# Editing a minibinder against a VOC family protein

A tryptophan on a loop of the target offers its broad ring to both a phenylalanine and a lysine of the starting binder. The target is a VOC family protein from Actinomadura, possibly a single domain of it, and the binder is a 67-residue minibinder. All structures and binding effects described here are computed, not measured.

Target sequence: MRAFVDRPAELRAEAVRFWAAVTGTEPADGGLLVPAKGDAHVEVRSGAALALEVADVEAALTVARALGAEAIEAGETEAVVRSPGGTVFRLEQWSGAAERSPVVGDADVFQVCVDVPAAAFDEEVAFWSRWTGWPSREAARPEFAVVQPPDAMPFRLLIQRLEDGGPGAHLDLACPDRAATRARHEELGARALRELPWWTVMEDPAGGTYCLIAARPAS

Starting binder sequence: MEENLNKEDQKLLEKAKKIAKKRDKKLRKEMGDKADSFQINWHFLPIKDEDGKITGFEIPKVIIKIR

Here is the predicted structure of the unmutated complex.
């Protein structure tokens, strides 16, 4: 599973430089951010929020359509899919072994936040939970729901109800020391848009929003 | 959908679930050690006649790589 950093084409090089630095990875062809060990789980790529690797793309897509998703592009080894709430994601044929990367640097991509219009929130949560088989649960705040993959997976999904605006997605980074991480990211060209008690809303050098959150909770 | 099934439809669903359980055991055996790298999620899609009556269930699967 890979989380996507989706930025305008003219700002992609800035996004690659920034996200490689903060994740402690090396950029590869197509914006993949390759760790020293294990598989990549972050990619600078436009047009989707994330990619899932499946054994059978056609079968996974057939079920997704039955659960209310729409195929944007469909192939034998890959597909582009729109969820009921409007989130675009990729299906990719499984290509080999995978191993979770160790955390490098001062922050860890903990979750992809899937932002959906309020009217689509319940359907979006149900889609991801039913299609993947990952259990969903309410978060402490009523605008959030968690869709929890197996522990071996690199990040989880957080579904956020938006009061206004269109569908979107952003990365949430778990930080042992959020203030230190914020300062380091600001030195690398990010800026804080909003400091809140439990998270910091950041803007990367490519103008995209992401969040710094508390350290990854214990399982 | 499971929440809206009458008694007859629920019997068809339970039959489909038993078939899925047997297929799951067979698939995991065929995958061997690779089975630990995947999550296998079995689905139950109603098959309806012209009148909208459920006559059975399709049993597709979504197999997601997890490690």
């Amino acid at each position: 599973m890979r989380a996507f950093v989706d930025r305008p084409a003219e700002l992609r090089a800035e996004a690659v430089r920034f996200w490689a630095a903060v994740t402690g990875t090396e950029p590869a062809d197509g914006g993949l951010l390759v760790p020293a060990k294990g598989d990549a789980h972050v990619e600078v790529r436009s047009g989707a929020a994330l990619a899932l690797e499946v054994a059978d793309v056609e079968a996974a897509l057939t079920v997704a359509r039955a659960l209310g998703a729409e195929a944007i592009e469909a192939g034998e080894t890959e597909a582009v899919v729109r969820s009921p709430g409007g989130t675009v994601f990729r299906l990719e044929q499984w290509s080999g072994a995978a191993e979770r990367s160790p955390v490098v640097g001062d922050a860890d991509v903990f979750q992809v936040c899937v932002d959906v219009p309020a009217a689509a929130f319940d359907e979006e949560v149900a889609f991801w939970s039913r299609w993947t088989g990952w259990p969903s649960r309410e978060a402490a705040r009523p605008e959030f729901a968690v869709v929890q993959p197996p522990d071996a997976m690199p990040f989880r999904l957080l579904i956020q109800r938006l009061e206004d605006g269109g569908p979107g997605a952003h990365l949430d980074l778990a930080c042992p020391d959020r203030a230190a991480t914020r300062a380091r990211h600001e030195e690398l060209g990010a800026r804080a848009l909003r400091e809140l008690p439990w998270w910091t809303v950041m803007e990367d050098p490519a103008g995209g929003t992401y969040c710094l959150i508390a350290a990854r909770p214990a399982s | 959908m499971e929440e809206n099934l009458n008694k007859e439809d629920q019997k068809l669903l339970e039959k489909a679930k038993k078939i899925a359980k047997k297929r799951d055991k067979k698939l995991r055996k065929e995958m061997g050690d690779k089975a630990d790298s995947f999550q296998i999620n079995w689905h139950f899609l109603p098959i309806k006649d012209e009148d909208g009556k459920i006559t059975g269930f399709e049993i597709p699967k979504v197999i997601i790589k997890i490690r």

That tryptophan is the target's Trp94. The binder meets the site mainly through two strands. The first runs past the target's Trp131, Thr132, Gly133 and Trp134, while the second forms backbone hydrogen bonds with the target's Glu53 and Ala55. Each step edits the binder and is compared with the reference, meaning the best design so far.

## Step 1: phenylalanine 38 to valine, asparagine 41 to arginine, isoleucine 63 to threonine

Predicted binding is about the same. The binder's Val38 still touches the target's Trp94, and Thr63 keeps the backbone bond to the target's Ala55 while also reaching Trp94. Arg41 gives up the asparagine's hydrogen bonds to the target backbone at Arg130 and Trp131, but the binder's Gln39 gains one at Thr132. Gains and losses may cancel. The starting design remains the reference.

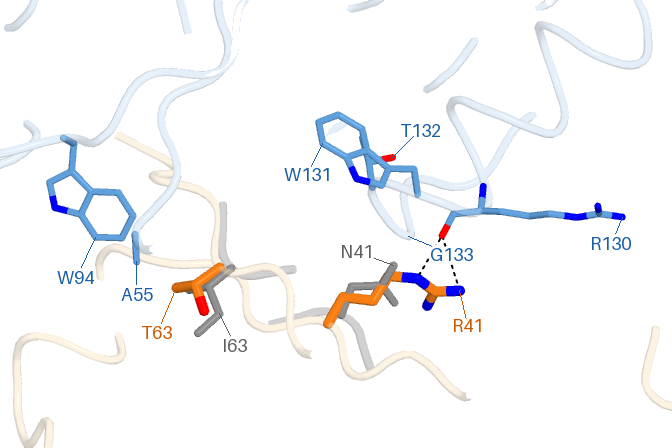
Asparagine 41 to arginine and isoleucine 63 to threonine, with old side chains gray, new ones orange, and target residues including Ala55, Trp94 and Trp131 blue. Only one of the repeated predictions is pictured each time, with dashes for its possible hydrogen bonds; the discussion ignores those that don't recur across predictions.

## Step 2: isoleucine 63 to methionine, isoleucine 66 to valine

Computed binding goes up. The binder's Met63 keeps the same backbone bond and packing with the target's Ala55, which the binder's Phe38 now touches too. The smaller Val66 stays on the target's Met153 but leaves Pro150. Flexible, unbranched methionine may settle more easily over Ala55, although the two edits cannot be separated. Both enter the reference.

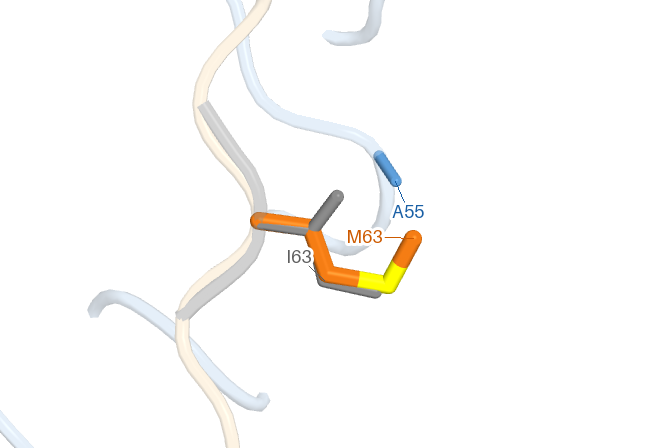
Isoleucine 63 to methionine, beside the target's Ala55.

## Step 3: isoleucine 64 to proline

Predicted binding is far weaker, and the variant has no reliable placement on the target. The binder's Ile64 packs against the target's Thr132 and Trp134, between the two residues that pair with the target backbone. Proline lacks an amide hydrogen and fits poorly within a strand, so it probably disrupts the pairing as well as the packing. Isoleucine stays.

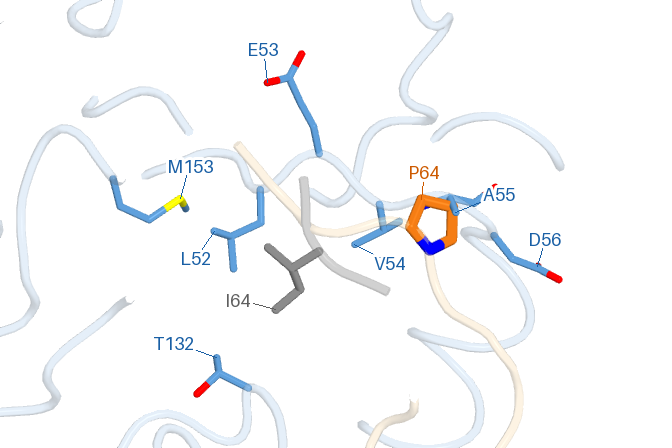
Isoleucine 64 to proline, overlaid on the earlier design's pose near the target's Glu53, Val54, Ala55 and Thr132.

## Step 4: proline 60 to arginine, lysine 61 to aspartate

With this pair, computed binding goes down. The binder's Arg60 rests on the target's Val63, as the proline does, and position 61 only grazes the target's Ala59 in either form. The contacts do not explain the drop, though a charged group beside a nonpolar helix face, or aspartate's poor fit in strands, could contribute. Neither edit is kept.

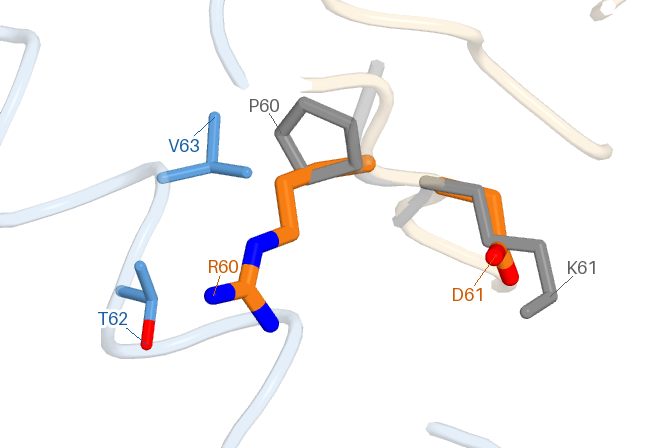
Proline 60 to arginine and lysine 61 to aspartate, with the target's Thr62 and Val63.

## Step 5: lysine 65 to arginine

This single edit makes predicted binding stronger. In the reference, the binder's Lys65 forms salt bridges with the target's Asp39 and Glu53 and packs on Trp94. Arginine preserves these and the backbone bond to Glu53, although it comes near the like charge of the target's Arg100. Its flat guanidinium group may be better suited to bridging carboxylates beside an aromatic ring. Arg65 joins the reference.

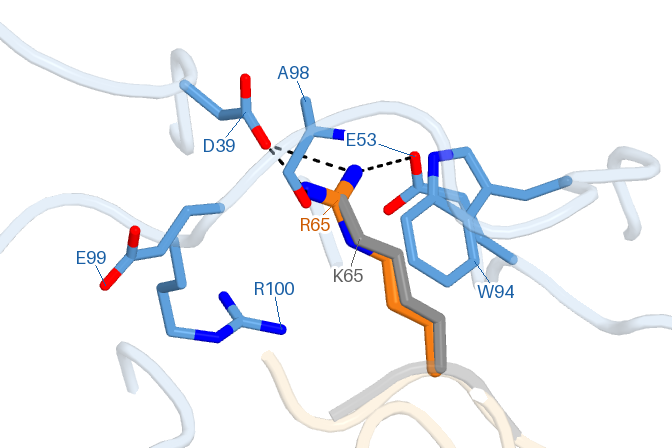
Lysine 65 to arginine, among the target's Asp39, Glu53, Trp94 and Arg100.

## Step 6: histidine 43 to aspartate, valine 62 to alanine

Computed binding falls sharply, with no trustworthy model of the complex. In the reference, the binder's His43 and Val62 both pack on the target's Val63 and Trp131. His43 also hydrogen bonds to the Trp131 backbone, and Val62 touches the target's Ala60. Shrinking both while adding a charge probably leaves this hydrophobic patch poorly covered, but either edit could dominate. Both are discarded.

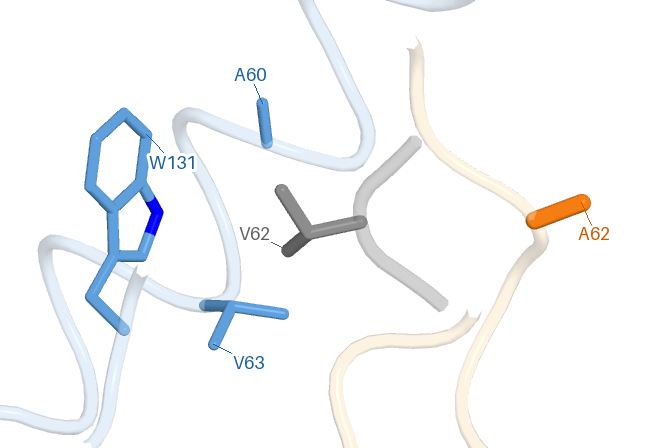
Valine 62 to alanine, overlaid on the earlier design's pose with the target's Ala60, Val63 and Trp131.

## Step 7: lysine 61 to valine

Predicted binding hardly changes, and the reference stands. Either side chain merely brushes the target's Ala59. This suggests that losing the binder's Lys61 is not in itself the problem in step 4, leaving the new aspartate or arginine as likelier causes.

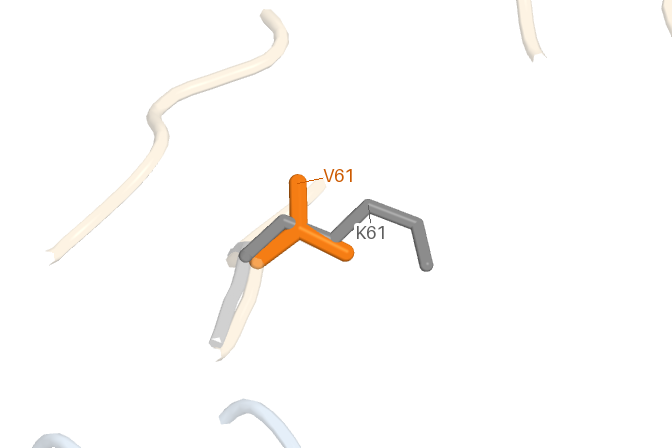
Lysine 61 to valine, with no target residue near enough to be drawn.

## Step 8: arginine 65 to leucine

Predicted binding is weaker. The binder's Leu65 retains the backbone bond to the target's Glu53 and the packing on Trp94, but cannot form salt bridges with Asp39 and Glu53. Small gains elsewhere, at the target's Gly133 and Pro150, do not compensate. The positive charge appears to be worth more than relief from the nearby target Arg100, so arginine stays.

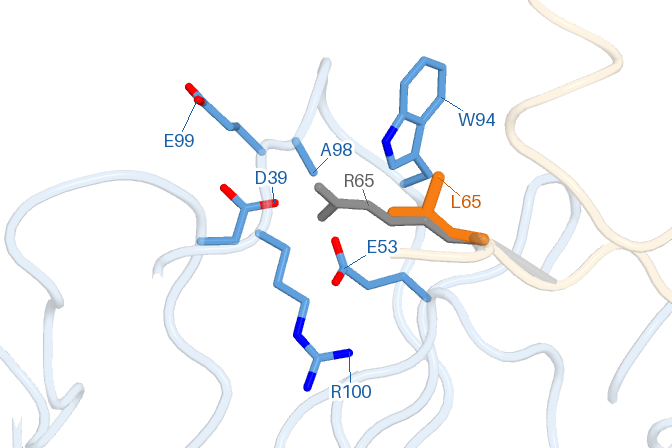
Arginine 65 to leucine, with the target's Asp39, Glu53, Trp94 and Arg100.

## Step 9: leucine 45 to glutamate, lysine 61 to valine, arginine 65 to glutamine

Here computed binding goes down a long way. The binder's Gln65, like leucine, loses the salt bridges to the target's Asp39 and Glu53. Glu45 still touches the target's Ala66, but brings a charge to a nonpolar contact. Since Val61 is neutral on its own, the other two edits probably account for the loss. The set is dropped.

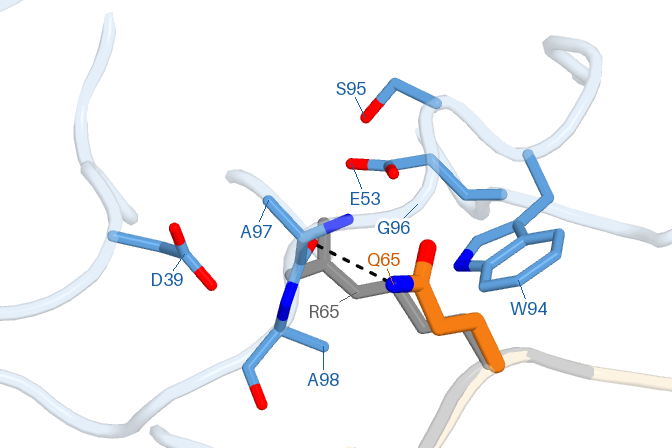
Arginine 65 to glutamine, with the target's Asp39, Glu53 and Trp94.

## Step 10: glutamine 39 to methionine, leucine 45 to tryptophan, arginine 67 to alanine

Computed binding holds roughly level. The binder's Trp45 extends its packing from the target's Ala66 to Thr62 and Val63, while Met39 trades hydrogen bonds with the target's Thr132 and Trp134 for packing. The binder's His43 loses its hold on the target's Trp131, and position 67 makes little contact before or after. Added nonpolar contact may simply offset the lost bonds. The reference is unchanged.

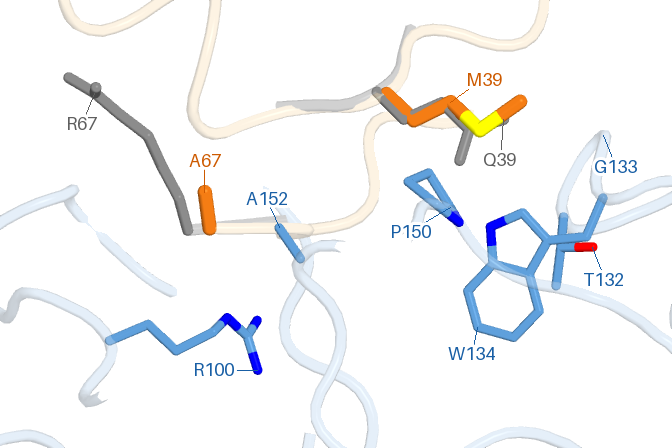
Glutamine 39 to methionine and arginine 67 to alanine, with the target's Arg100, Thr132, Trp134 and Pro150.

## Step 11: methionine 1 to leucine

Predicted binding is essentially unchanged. The binder's Met1 only skims the target's Arg130, and leucine makes no lasting contact. This end of the chain seems to contribute little, and the edit is not kept.

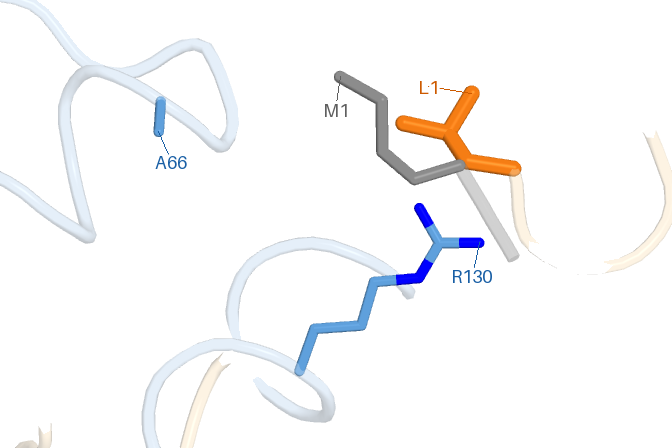
Methionine 1 to leucine, with the target's Ala66 and Arg130.

## Step 12: leucine 45 to isoleucine, methionine 63 to isoleucine

The pair gives weaker predicted binding. The binder's Ile45 still packs on the target's Ala66, and Ile63 keeps its interactions with the target's Ala55, so the contacts offer no clear explanation. Together with step 2, the result hints that position 63 prefers methionine to isoleucine, but a second edit accompanies it both times. The reference stands.

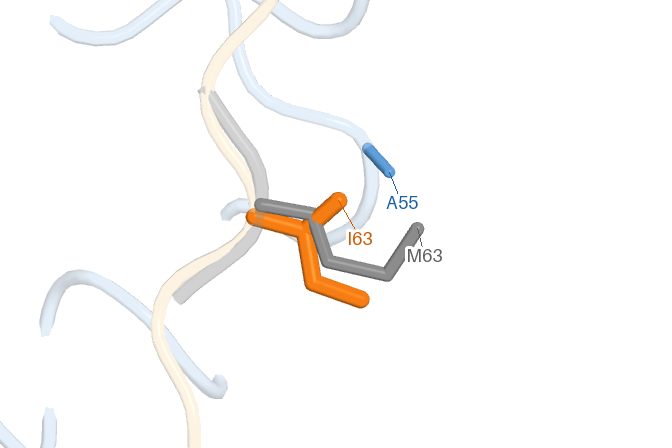
Methionine 63 to isoleucine, beside the target's Ala55.

## Step 13: phenylalanine 38 to leucine, methionine 63 to leucine, arginine 65 to aspartate

Predicted binding is much weaker. The binder's Asp65 loses the salt bridges and places a negative charge next to the target's Glu53. Leu38 keeps the target's Trp94 but loses Ala55, while Leu63 retains the methionine's contacts. The binder's His43 also loses its hydrogen bond to the target's Trp131. Charge reversal is the likeliest cause, in line with steps 8 and 9, though it is not isolated. All three edits are discarded.

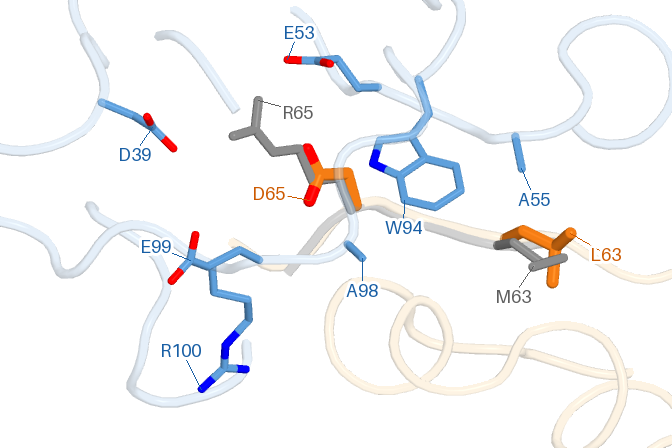
Arginine 65 to aspartate and methionine 63 to leucine, with the target's Asp39, Glu53, Ala55 and Trp94.

## Step 14: methionine 1 to serine, methionine 63 to lysine, valine 66 to alanine

Computed binding stays about where it is. The binder's Lys63 keeps the backbone bond and packing at the target's Ala55, perhaps because its long, unbranched chain resembles methionine. Ala66 of the binder makes only slight contact with the target's Met153, and Ser1 has no steady partner. Hydrogen bonds from the binder's Asn41 shift from the target's Arg130 and Trp131 to Thr132. Nothing is carried forward.

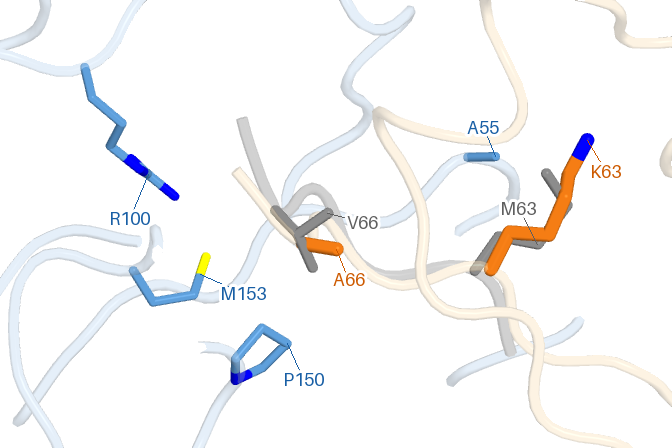
Methionine 63 to lysine and valine 66 to alanine, with the target's Ala55, Pro150 and Met153.

## Step 15: glutamine 39 to asparagine, asparagine 41 to lysine, proline 60 to valine

Together these make predicted binding stronger. The binder's Asn39 keeps the hydrogen bonds to the target's Trp134 and Thr132 backbone with a shorter side chain. Lys41 gives up the bonds to the target backbone at Arg130 and Trp131, and lies along Thr132 and Gly133. Val60 packs on the target's Ala59 as well as Val63, and valine suits a strand better than proline does. That is a plausible source of the gain, but no edit can be singled out. All three enter the reference.

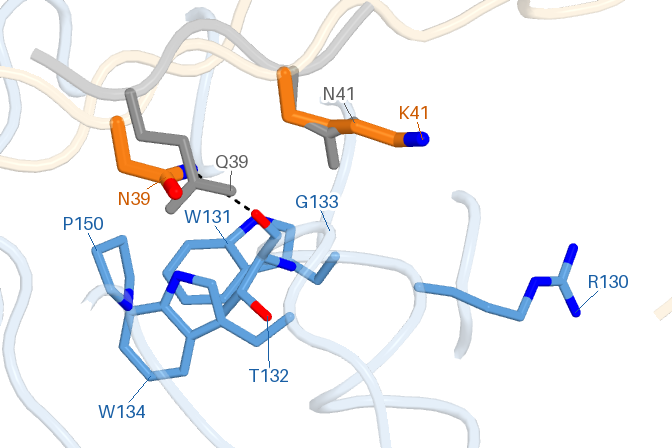
Asparagine 41 to lysine and glutamine 39 to asparagine, with the target's Arg130 to Trp134 stretch and Pro150.

## Step 16: lysine 34 to arginine

There is no real change in computed binding. Position 34 lies in the binder's second helix and has no persistent target contact with either side chain. The swap that helps at position 65 has no partner to work with here, and it is not adopted.

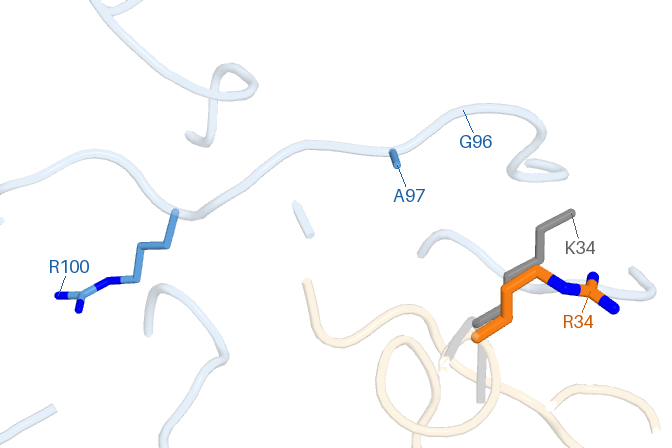
Lysine 34 to arginine, with the target's Gly96, Ala97 and Arg100.

## Step 17: serine 37 to aspartate, isoleucine 64 to glutamate

Computed binding goes down steeply. The binder's Asp37 still touches the target's Trp94. Glu64 gains a hydrogen bond to the target's Trp134 but loses packing on Thr132, while the binder's Asn39 loses its own bond to Trp134 and Lys41 leaves Thr132. Burying a carboxylate in place of isoleucine probably costs more than the new bond returns, although Asp37 may share the blame. Neither edit is kept.

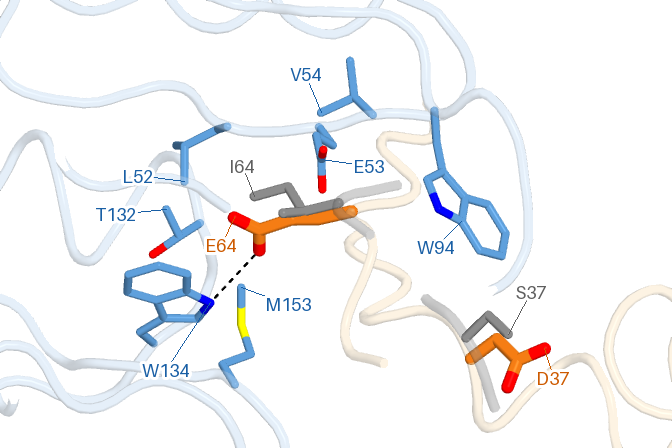
Isoleucine 64 to glutamate and serine 37 to aspartate, with the target's Trp94, Thr132 and Trp134.

## The resulting design

The best design is the reference from step 15, which carries Asn39, Lys41, Val60, Met63, Arg65 and Val66. Its predicted binding is far stronger than that of the starting binder, and its interface is modelled with confidence.

Final binder sequence: MEENLNKEDQKLLEKAKKIAKKRDKKLRKEMGDKADSFNIKWHFLPIKDEDGKITGFEIVKVMIRVR

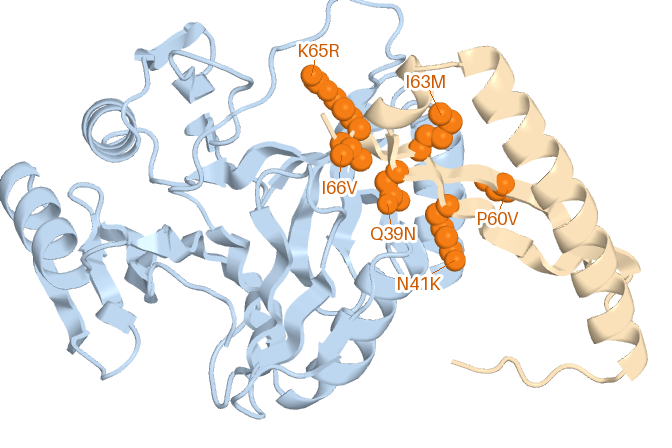
The whole final complex, with the target pale blue, the binder pale orange and the side chains that differ from the start as orange spheres.

## What this target wants from a binder

The predictions favor a regular binder strand that pairs with the target's Glu53 and Ala55 through positions 65 and 63. The clearest side-chain preference is a positive charge at 65, facing the target's Asp39 and Glu53 beside Trp94, with arginine ahead of lysine. Position 64 does best as isoleucine against the target's Thr132 and Trp134, and a long, unbranched side chain seems to suit 63.

Evidence from combined edits also favors covering the target's helix from Ala59 to Ala66 with the binder's nonpolar Val60, Val62 and Leu45, with His43 reaching the target's Trp131. The best design places Phe38 on the target's Trp94, an amide at 39 bonded to Thr132 and Trp134, and Lys41 along Thr132 and Gly133. Binder positions 1 and 34 appear to matter little, and 61 tolerates valine.

The predictions argue against proline at 64 and against removing or reversing the charge at 65. Less directly, they discourage acidic side chains at 43, 45 and 64, and shrinking Val62.